# Fitting a nanobody to ribosomal protein bS20

The target was bS20, a protein of the small ribosomal subunit, from Planctomycetota. Its binding site comprised two helices joined by a short loop, together with the last helix and the tail beyond it.

Target sequence: MPNTESAKKRVRQSAERNARNLWRKRRLKSDTGDFAKAIIGGDPVVAAAEMRKAARTLDKIAATGTIHKNTAARKKSRMAAKLATLTKAK

Starting nanobody: QVQLQESGGGLVQAGGSLRLSCAASGRTFSIKPVGWFRQAPGKEREFVAAVSWSGGSSYNADSVKGRFTISRDNAKNTVSLQMNSLKPEDTAVYYCAARDKQSLVSGNWDYWGQGTQVTVSS

Backbone model:
């Protein structure tokens, strides 16, 4: 018979990791939505605050290995570019 | 409907300080952020700092972080820019600007002052 205690531990650990990753992805979706709303609203102070919130979530997700650090960097760079459109003189 | 008037510009030595003020009048309840831009000769106008009308939160350009502080005085309808550790590179005309909360154009700043000259000598 296979070692059921070792198999049970692996199933439990995998489920716990999946739940944490899902929760973080849901937070990122919410944070990204809040940032998009702030961009539409046109206030760079609000948009910068929302960008910092989303960036913290991206960094946590990248640290778990769910996404590559380069993916997180690209997403942060794209948010920064959108924020810059609110601080143009024209 | 909103008028902005800057004051406090002048000549200052490098390492020195200046405090700019922007007085807002008219329908100021319609303003969302107020901020400062600057334009050096031969360069495009660039963002310096902005402050939210209600929350006291602010956002500064990287080039001035740690040296400039923007603040708002609700009782006087003024926004101030405290400029410390000034460098010759900070020489520019400084403009106060504000965005109407009902603006339909993303990234548009609807109201502008006439500007005040800041000159930093080495």
């Amino acid at each position: 018979m296979p070692n059921t205690e070792s198999a049970k531990k692996r199933v439990r650990q995998s489920a716990e990791r999946n739940a944490r990753n899902l929760w973080r992805k849901r937070r990122l979706k919410s944070d990204t939505g809040d940032f998009a709303k702030a961009i539409i609203g046109g206030d760079p102070v609000v948009a910068a605050a929302e960008m910092r919130k989303a960036a913290r979530t991206l960094d946590k997700i990248a640290a778990t290995g769910t996404i590559h650090k380069n993916t997180a960097a690209r997403k942060k760079s794209r948010m920064a570019a959108k924020l810059a459109t609110l601080t143009k003189a024209k | 409907q909103v008028q902005l008037q800057e004051s406090g510009g002048g000549l200052v030595q490098a390492g020195g300080s200046l405090r700019l003020s922007c007085a807002a009048s008219g329908r100021t309840f319609s303003i969302k952020p107020v901020g400062w831009f600057r334009q050096a000769p031969g360069k495009e106008r660039e963002f310096v700092a902005a402050v939210s009308w209600s929350g006291g939160s602010s956002y500064n350009a990287d080039s001035v972080k740690g040296r400039f502080t923007i603040s708002r005085d609700n009782a006087k309808n003024t926004v101030s820019l405290q400029m410390n550790s000034l460098k010759p590179e900070d020489t520019a005309v400084y403009y106060c600007a504000a965005r109407d909360k009902q603006s339909l154009v993303s990234g548009n700043w609807d109201y502008w002052g006439q500007g005040t000259q800041v000159t930093v000598s080495s």

Residues are numbered sequentially along each chain, not by an antibody scheme. All structures and binding effects described here were computed, and however credible they seem, none was measured.

At the outset, the binder's CDR1 and CDR3 loops met target G41 to P44, and CDR2 lay against target V45, A48, L83 and T87. Binder W109 hydrogen-bonded to the backbone of target L86, while the binder's framework residues F37, R45, F47 and W112 covered target T87 to A89. Each step mutated the reference, meaning the best design up to that point, and was judged against it.

## Step 1: P33M and S52M

Binder P33 in CDR1 rested against target D43, and binder S52 in CDR2 grazed target V45. Changing both to methionine brought a large predicted loss, and the starting design remained the reference. The variant could not be placed reliably on the target. Two long side chains may have crowded a closely fitting surface.

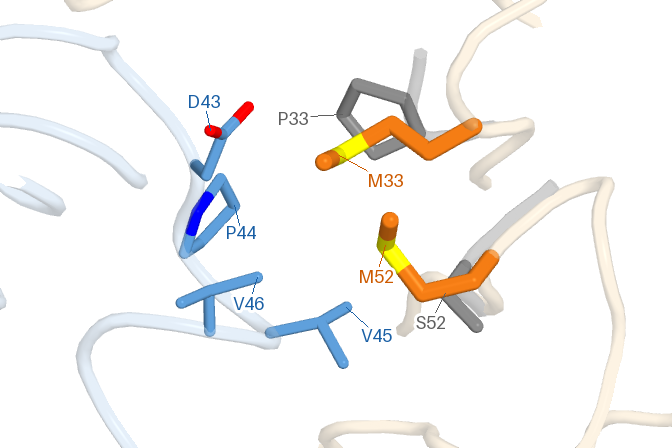
P33M and S52M beside target D43 to V46, with old side chains in gray, new ones in orange and target residues in blue. In every panel, a dashed line is a polar contact in that particular model; the text goes by what most predictions agree on, which may be fewer bonds.

## Step 2: Y59E and R99Q

Binder Y59 in CDR2 lay across target V45, A48, L83 and T87, while binder R99 in CDR3 hydrogen-bonded to the backbone of target G42. The predicted effect of replacing them was negative, and the pair was dropped. No dependable binding mode emerged. Glutamate probably suited the largely nonpolar patch poorly, and glutamine lacked arginine's reach.

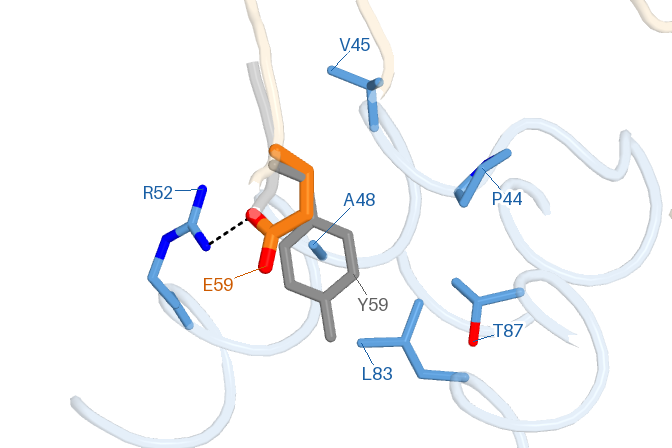
Y59E with target V45, A48, R52, L83 and T87.

## Step 3: P33A and Y59V

Alanine replaced the binder proline next to target D43, and valine replaced the tyrosine on the nonpolar patch. This variant was far inferior by the score and was discarded. Its position on the target was uncertain. Valine, although hydrophobic, may have been too short to span two helices as the ring had.

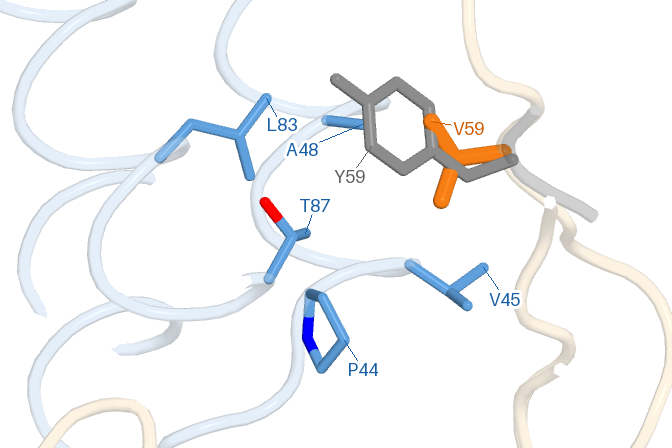
Y59V among target P44, V45, A48, L83 and T87.

## Step 4: P33V, S52N and L104K

The binder positions beside target D43 and V45 changed along with L104, a CDR3 residue without a persistent contact. The mutations were predicted to be tolerated, and the reference stood. Binder V33 lightly touched target D43, P44 and V45, binder N52 settled against target V45, and the lysine stayed free. The modest size changes apparently traded one contact for another.

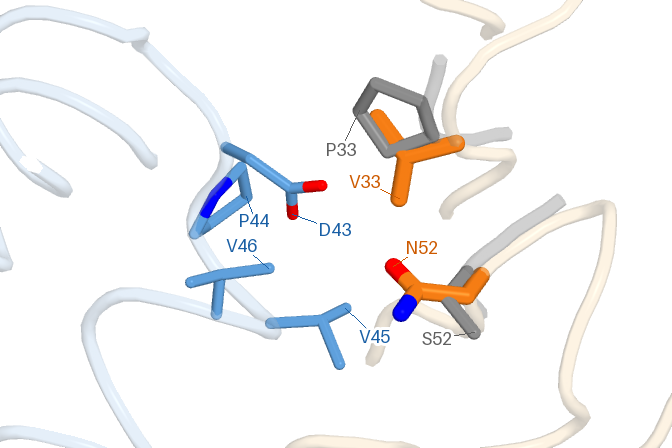
P33V and S52N facing target D43 to V46.

## Step 5: V51L and R99L

Leucine replaced both binder V51, a CDR2 residue that skimmed target V45, and binder R99, the partner of target G42. The modelled interface deteriorated sharply, and neither mutation was kept. The variant had no convincing placement. A leucine side chain could not donate arginine's hydrogen bond, which offered one explanation, though V51L might also have disturbed CDR2.

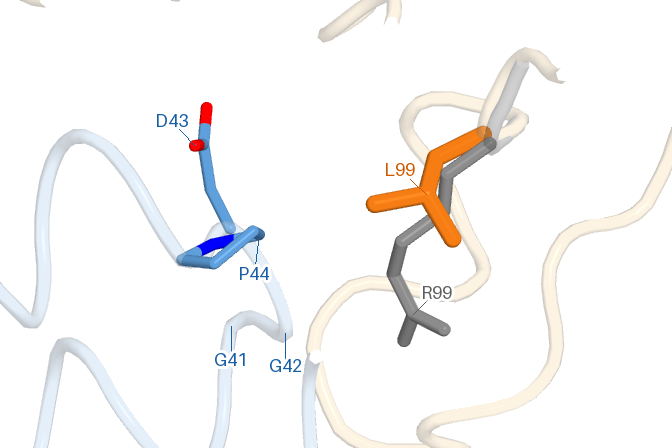
R99L near target G41 to P44, with the variant overlaid on the reference pose.

## Step 6: S52W and R99Y

Aromatic rings took the places of the binder serine near target V45 and the arginine at target G42. The pair was predicted to be severely damaging and was set aside. New contacts could not be assigned with confidence. Tryptophan may have been too bulky, and tyrosine may have reached the loop backbone less readily than flexible arginine.

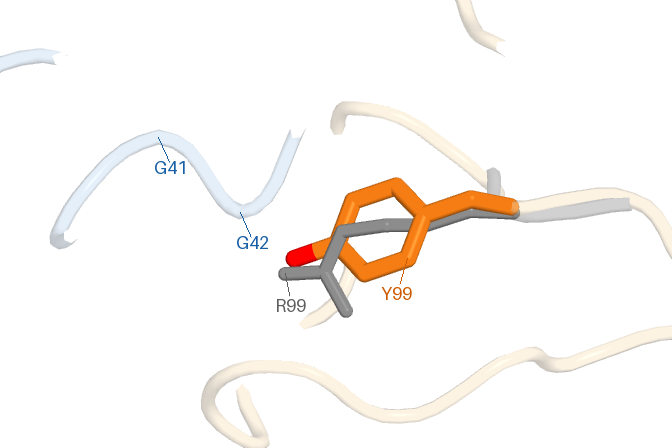
R99Y beside target G41 and G42, superposed on the reference pose.

## Step 7: S58F, R99H and G107W

Binder S58 in CDR2 brushed target V45, binder R99 held target G42, and binder G107 in CDR3 lightly met target T85, L86 and K88. Mutating all three gave a predicted loss, leaving the reference unchanged. The binding orientation was unresolved, so added bulk and the missing arginine were both possible causes.

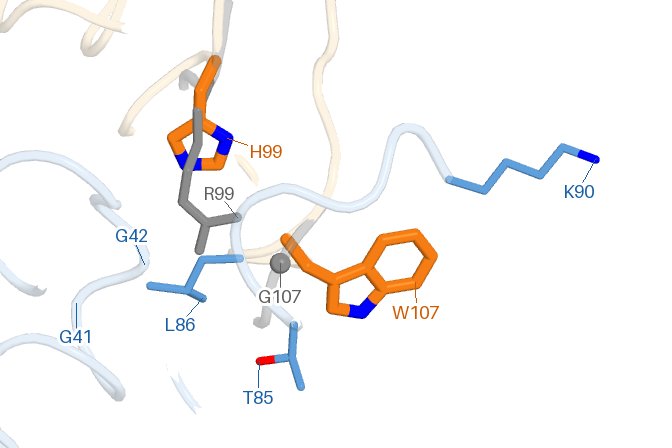
G107W and R99H with target G41, G42, T85, L86 and K90.

## Step 8: V51P and S106Y

Both binder residues made marginal contacts, V51 with target V45 and S106, in CDR3, with target I39 and L86. The predicted effect was strongly negative, and the variant was rejected. No trustworthy complex was obtained. Proline, which lacks a backbone NH, may have distorted the strand entering CDR2, although the tyrosine could also have contributed.

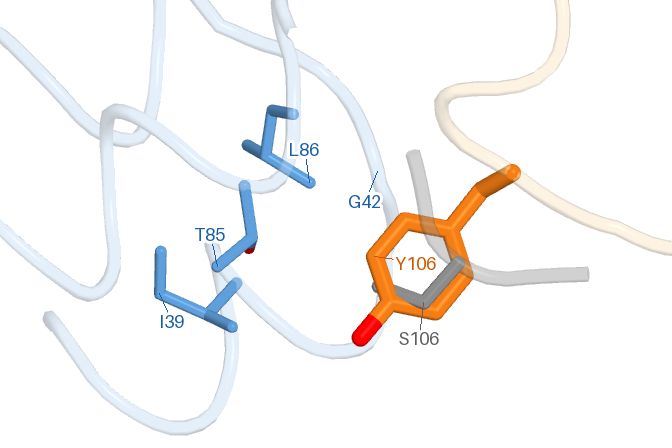
S106Y near target I39, G42, T85 and L86.

## Step 9: P33V, S106I and N108K

Binder P33 sat against target D43, binder S106 grazed target I39 and L86, and binder N108 in CDR3 had no lasting partner. The combination was predicted to be advantageous and became the reference.

Binder I106 now leaned on target I40, binder K108 just reached target K90, and binder V33 skimmed target D43 to V45. Binder W109 also gained a main-chain hydrogen bond with the backbone of target K90. Since P33V had appeared in the neutral step 4, the CDR3 pair seemed the likelier source, perhaps through nonpolar contact and better alignment with the target's tail.

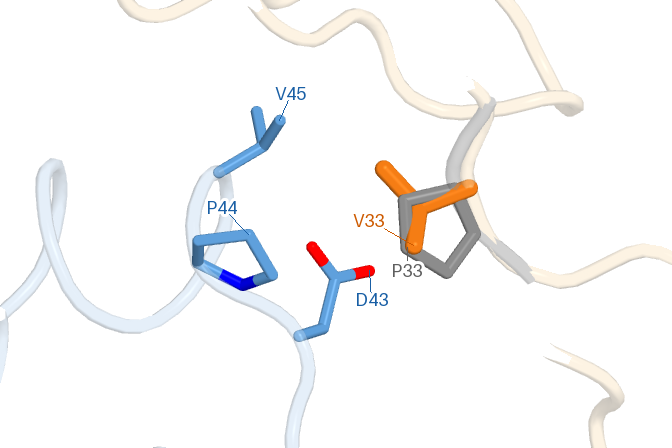
P33V alongside target D43, P44 and V45.

## Step 10: S57F and Y59E

In the new reference, binder S57 in CDR2 lay at the edge of target V45, and binder Y59 covered target V45, A48 and L83. A large predicted loss followed their replacement, and both were retained as they were. The variant lacked a well-defined pose. As in step 2, bringing a carboxylate onto nonpolar surface was a plausible cost, with phenylalanine's share unknown.

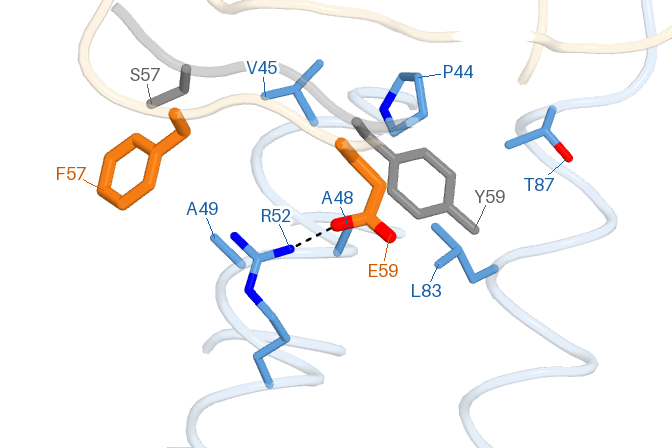
Y59E and S57F with target V45, A48, A49, R52 and L83.

## Step 11: K32L and S57A

Binder K32 in CDR1 hydrogen-bonded to the backbone of target G41 and lay against target D43, while binder S57 brushed target V45. The modelled interface improved, and both mutations were carried forward. Leucine gave up the hydrogen bond but stayed on target D43, which binder V33 now met more fully. Alanine kept the faint contact of the serine. Closer seating of CDR1 may have outweighed the lost bond, though neither mutation was tested alone.

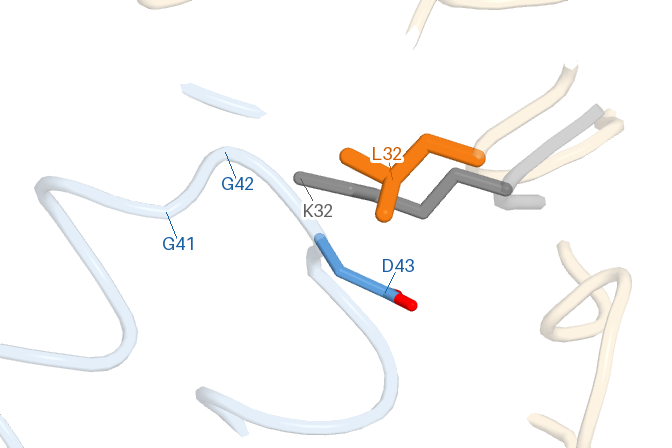
K32L next to target G41, G42 and D43.

## Step 12: I106S and K108N

These mutations restored two original CDR3 residues. Binder I106 was by now in light contact with target I39, I40, L86 and K90, and binder K108 with target K90. The reversion was inferior by the score and was not adopted. Serine only grazed target T85 and L86, asparagine still brushed target K90, and binder W109 lost its backbone bond to that lysine. This supported a role for the pair in aligning CDR3, without separating its members.

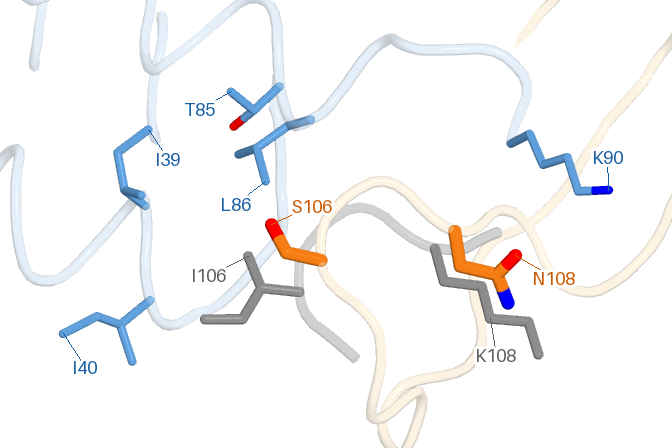
I106S and K108N with target I39, I40, T85, L86 and K90.

## Step 13: S52N and L104K

Binder S52 now hydrogen-bonded to target D43, whereas binder L104 still had no regular partner. The predicted effect was roughly neutral, so the reference was kept. Asparagine preserved the bond and added contact with target V45, and lysine remained unengaged. Either small polar residue seemed able to serve the target's aspartate.

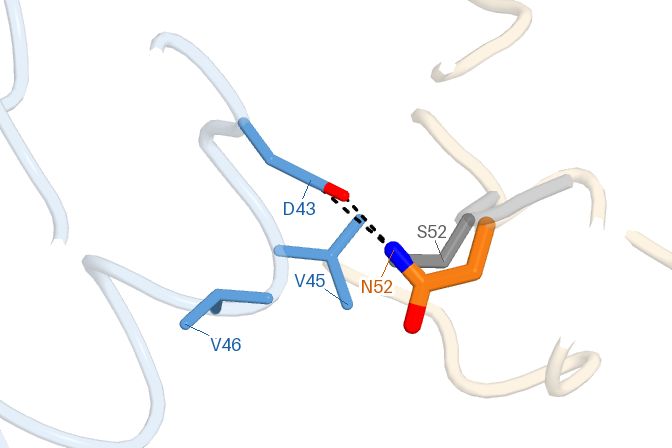
S52N beside target D43, V45 and V46.

## Step 14: A50L, V51L and S52L

Three consecutive CDR2 residues became leucine. Binder A50 had skimmed target P44 and V45, binder V51 had grazed target V45, and binder S52 had bonded to target D43. The variant was far inferior by the score and went no further. It found no reliable orientation, plausibly because it added bulk while removing a polar partner for the aspartate.

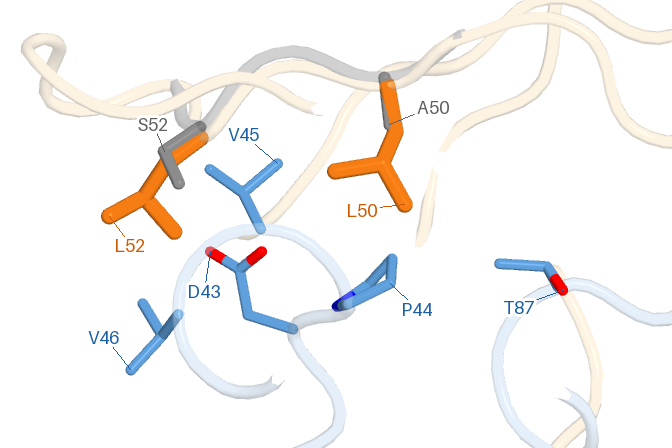
S52L and A50L overlaid on the reference pose, with target D43 to V46 and T87.

## Step 15: G107P and K108R

Binder G107 made glancing contacts with target T85, L86, K88 and K90, and binder K108 with the last of these. The pair was predicted to be tolerated but did not displace the reference. Proline rested on target T85, the new arginine brushed target K90, and binder R99 gained a hydrogen bond to the backbone of target L86. Why these additions brought no predicted gain was unclear.

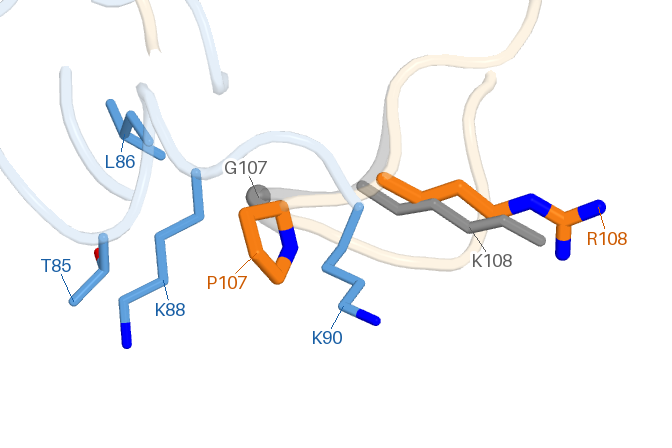
G107P and K108R near target T85, L86, K88 and K90.

## Step 16: G55S and Q102N

Neither binder G55 in CDR2 nor binder Q102 in CDR3 consistently touched the target. Their mutation produced a predicted gain, and the variant became the reference. The new residues made no regular contacts either, so the interface did not explain the result. An effect on loop conformation was one possibility.

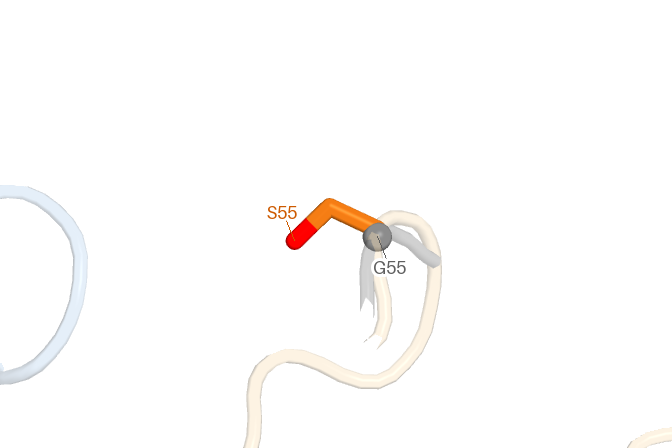
G55S, with no target residue close enough to be drawn.

## Step 17: A57E and Y59R

Binder A57 lightly met target V45, and binder Y59 spanned target V45, A48 and L83. With charged residues at both positions, the modelled interface deteriorated, and the reference held. Glutamate still grazed target V45. Arginine kept target V45 and A48 but lost L83 and came near target R52. Reduced nonpolar coverage and repulsion between positive charges probably both contributed.

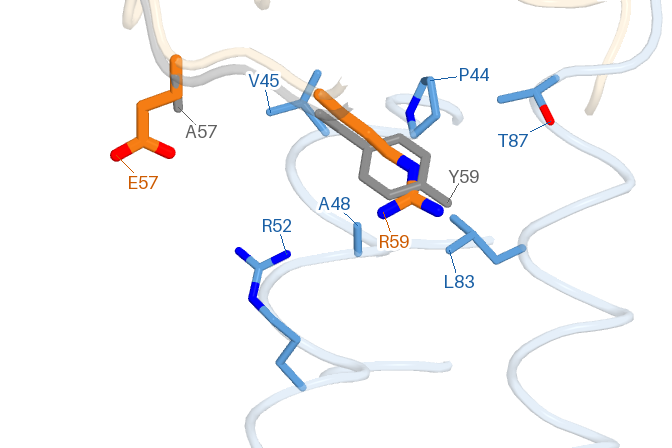
Y59R and A57E with target V45, A48, R52, L83 and T87.

## Step 18: L32E, S52G and R99L

Binder L32 lay on target G42 and D43, binder S52 bonded to target D43, and binder R99 rested against target G42. The three mutations were predicted to be highly damaging and were discarded. No secure placement was found. Glutamate may have repelled the aspartate just as glycine removed its hydrogen-bond partner, and arginine's reach was lost as well.

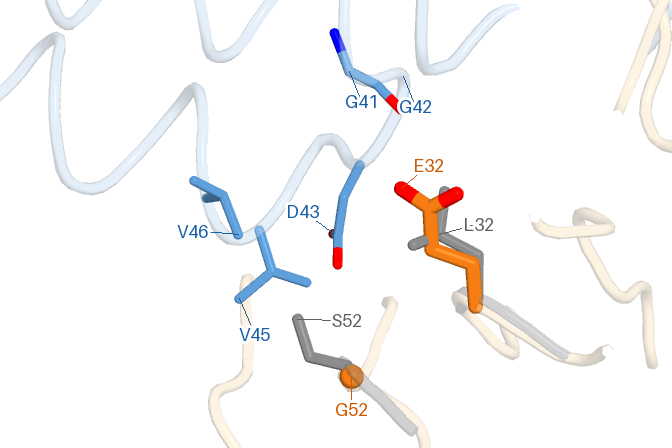
L32E and S52G superposed on the reference pose, with target G41, G42, D43, V45 and V46.

## The resulting design

The best design was the reference from step 16, carrying K32L, P33V, G55S, S57A, Q102N, S106I and N108K. It was far superior to the start by the score, although its interface was predicted with only moderate confidence.

Final sequence: QVQLQESGGGLVQAGGSLRLSCAASGRTFSILVVGWFRQAPGKEREFVAAVSWSSGASYNADSVKGRFTISRDNAKNTVSLQMNSLKPEDTAVYYCAARDKNSLVIGKWDYWGQGTQVTVSS

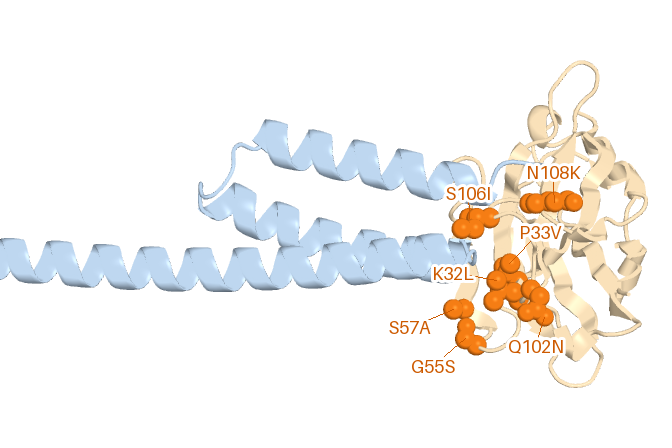
The whole final complex, with the target in pale blue, the binder in pale orange and side chains that differ from the start as orange spheres.

## What the predictions favored

At target G42 to P44, the predictions favored moderately sized nonpolar residues, binder L32 and V33, with serine or asparagine at binder position 52 to hydrogen-bond to target D43. They also favored keeping binder R99 against target G42 and the aromatic ring of binder Y59 across target V45, A48 and L83. Every variant replacing either one suffered a predicted loss, though always alongside other mutations.

Along the tail, binder W109 hydrogen-bonded to the backbone of target L86, K88 and K90 while resting on target P44. The preferred arrangement included binder K108 and the hydrophobic binder I106, which lay against target I40. Binder F37, R45, F47 and W112 covered target T87 to A89 but, like the CDR3 tryptophan, were never varied.

The predictions disfavored combinations that put bulky residues or proline into binder positions 50 to 52, a charge at binder position 59, or an acid beside target D43. Overall, they favored compact nonpolar contacts, a small polar partner for the aspartate, and hydrogen bonds to the target's exposed backbone.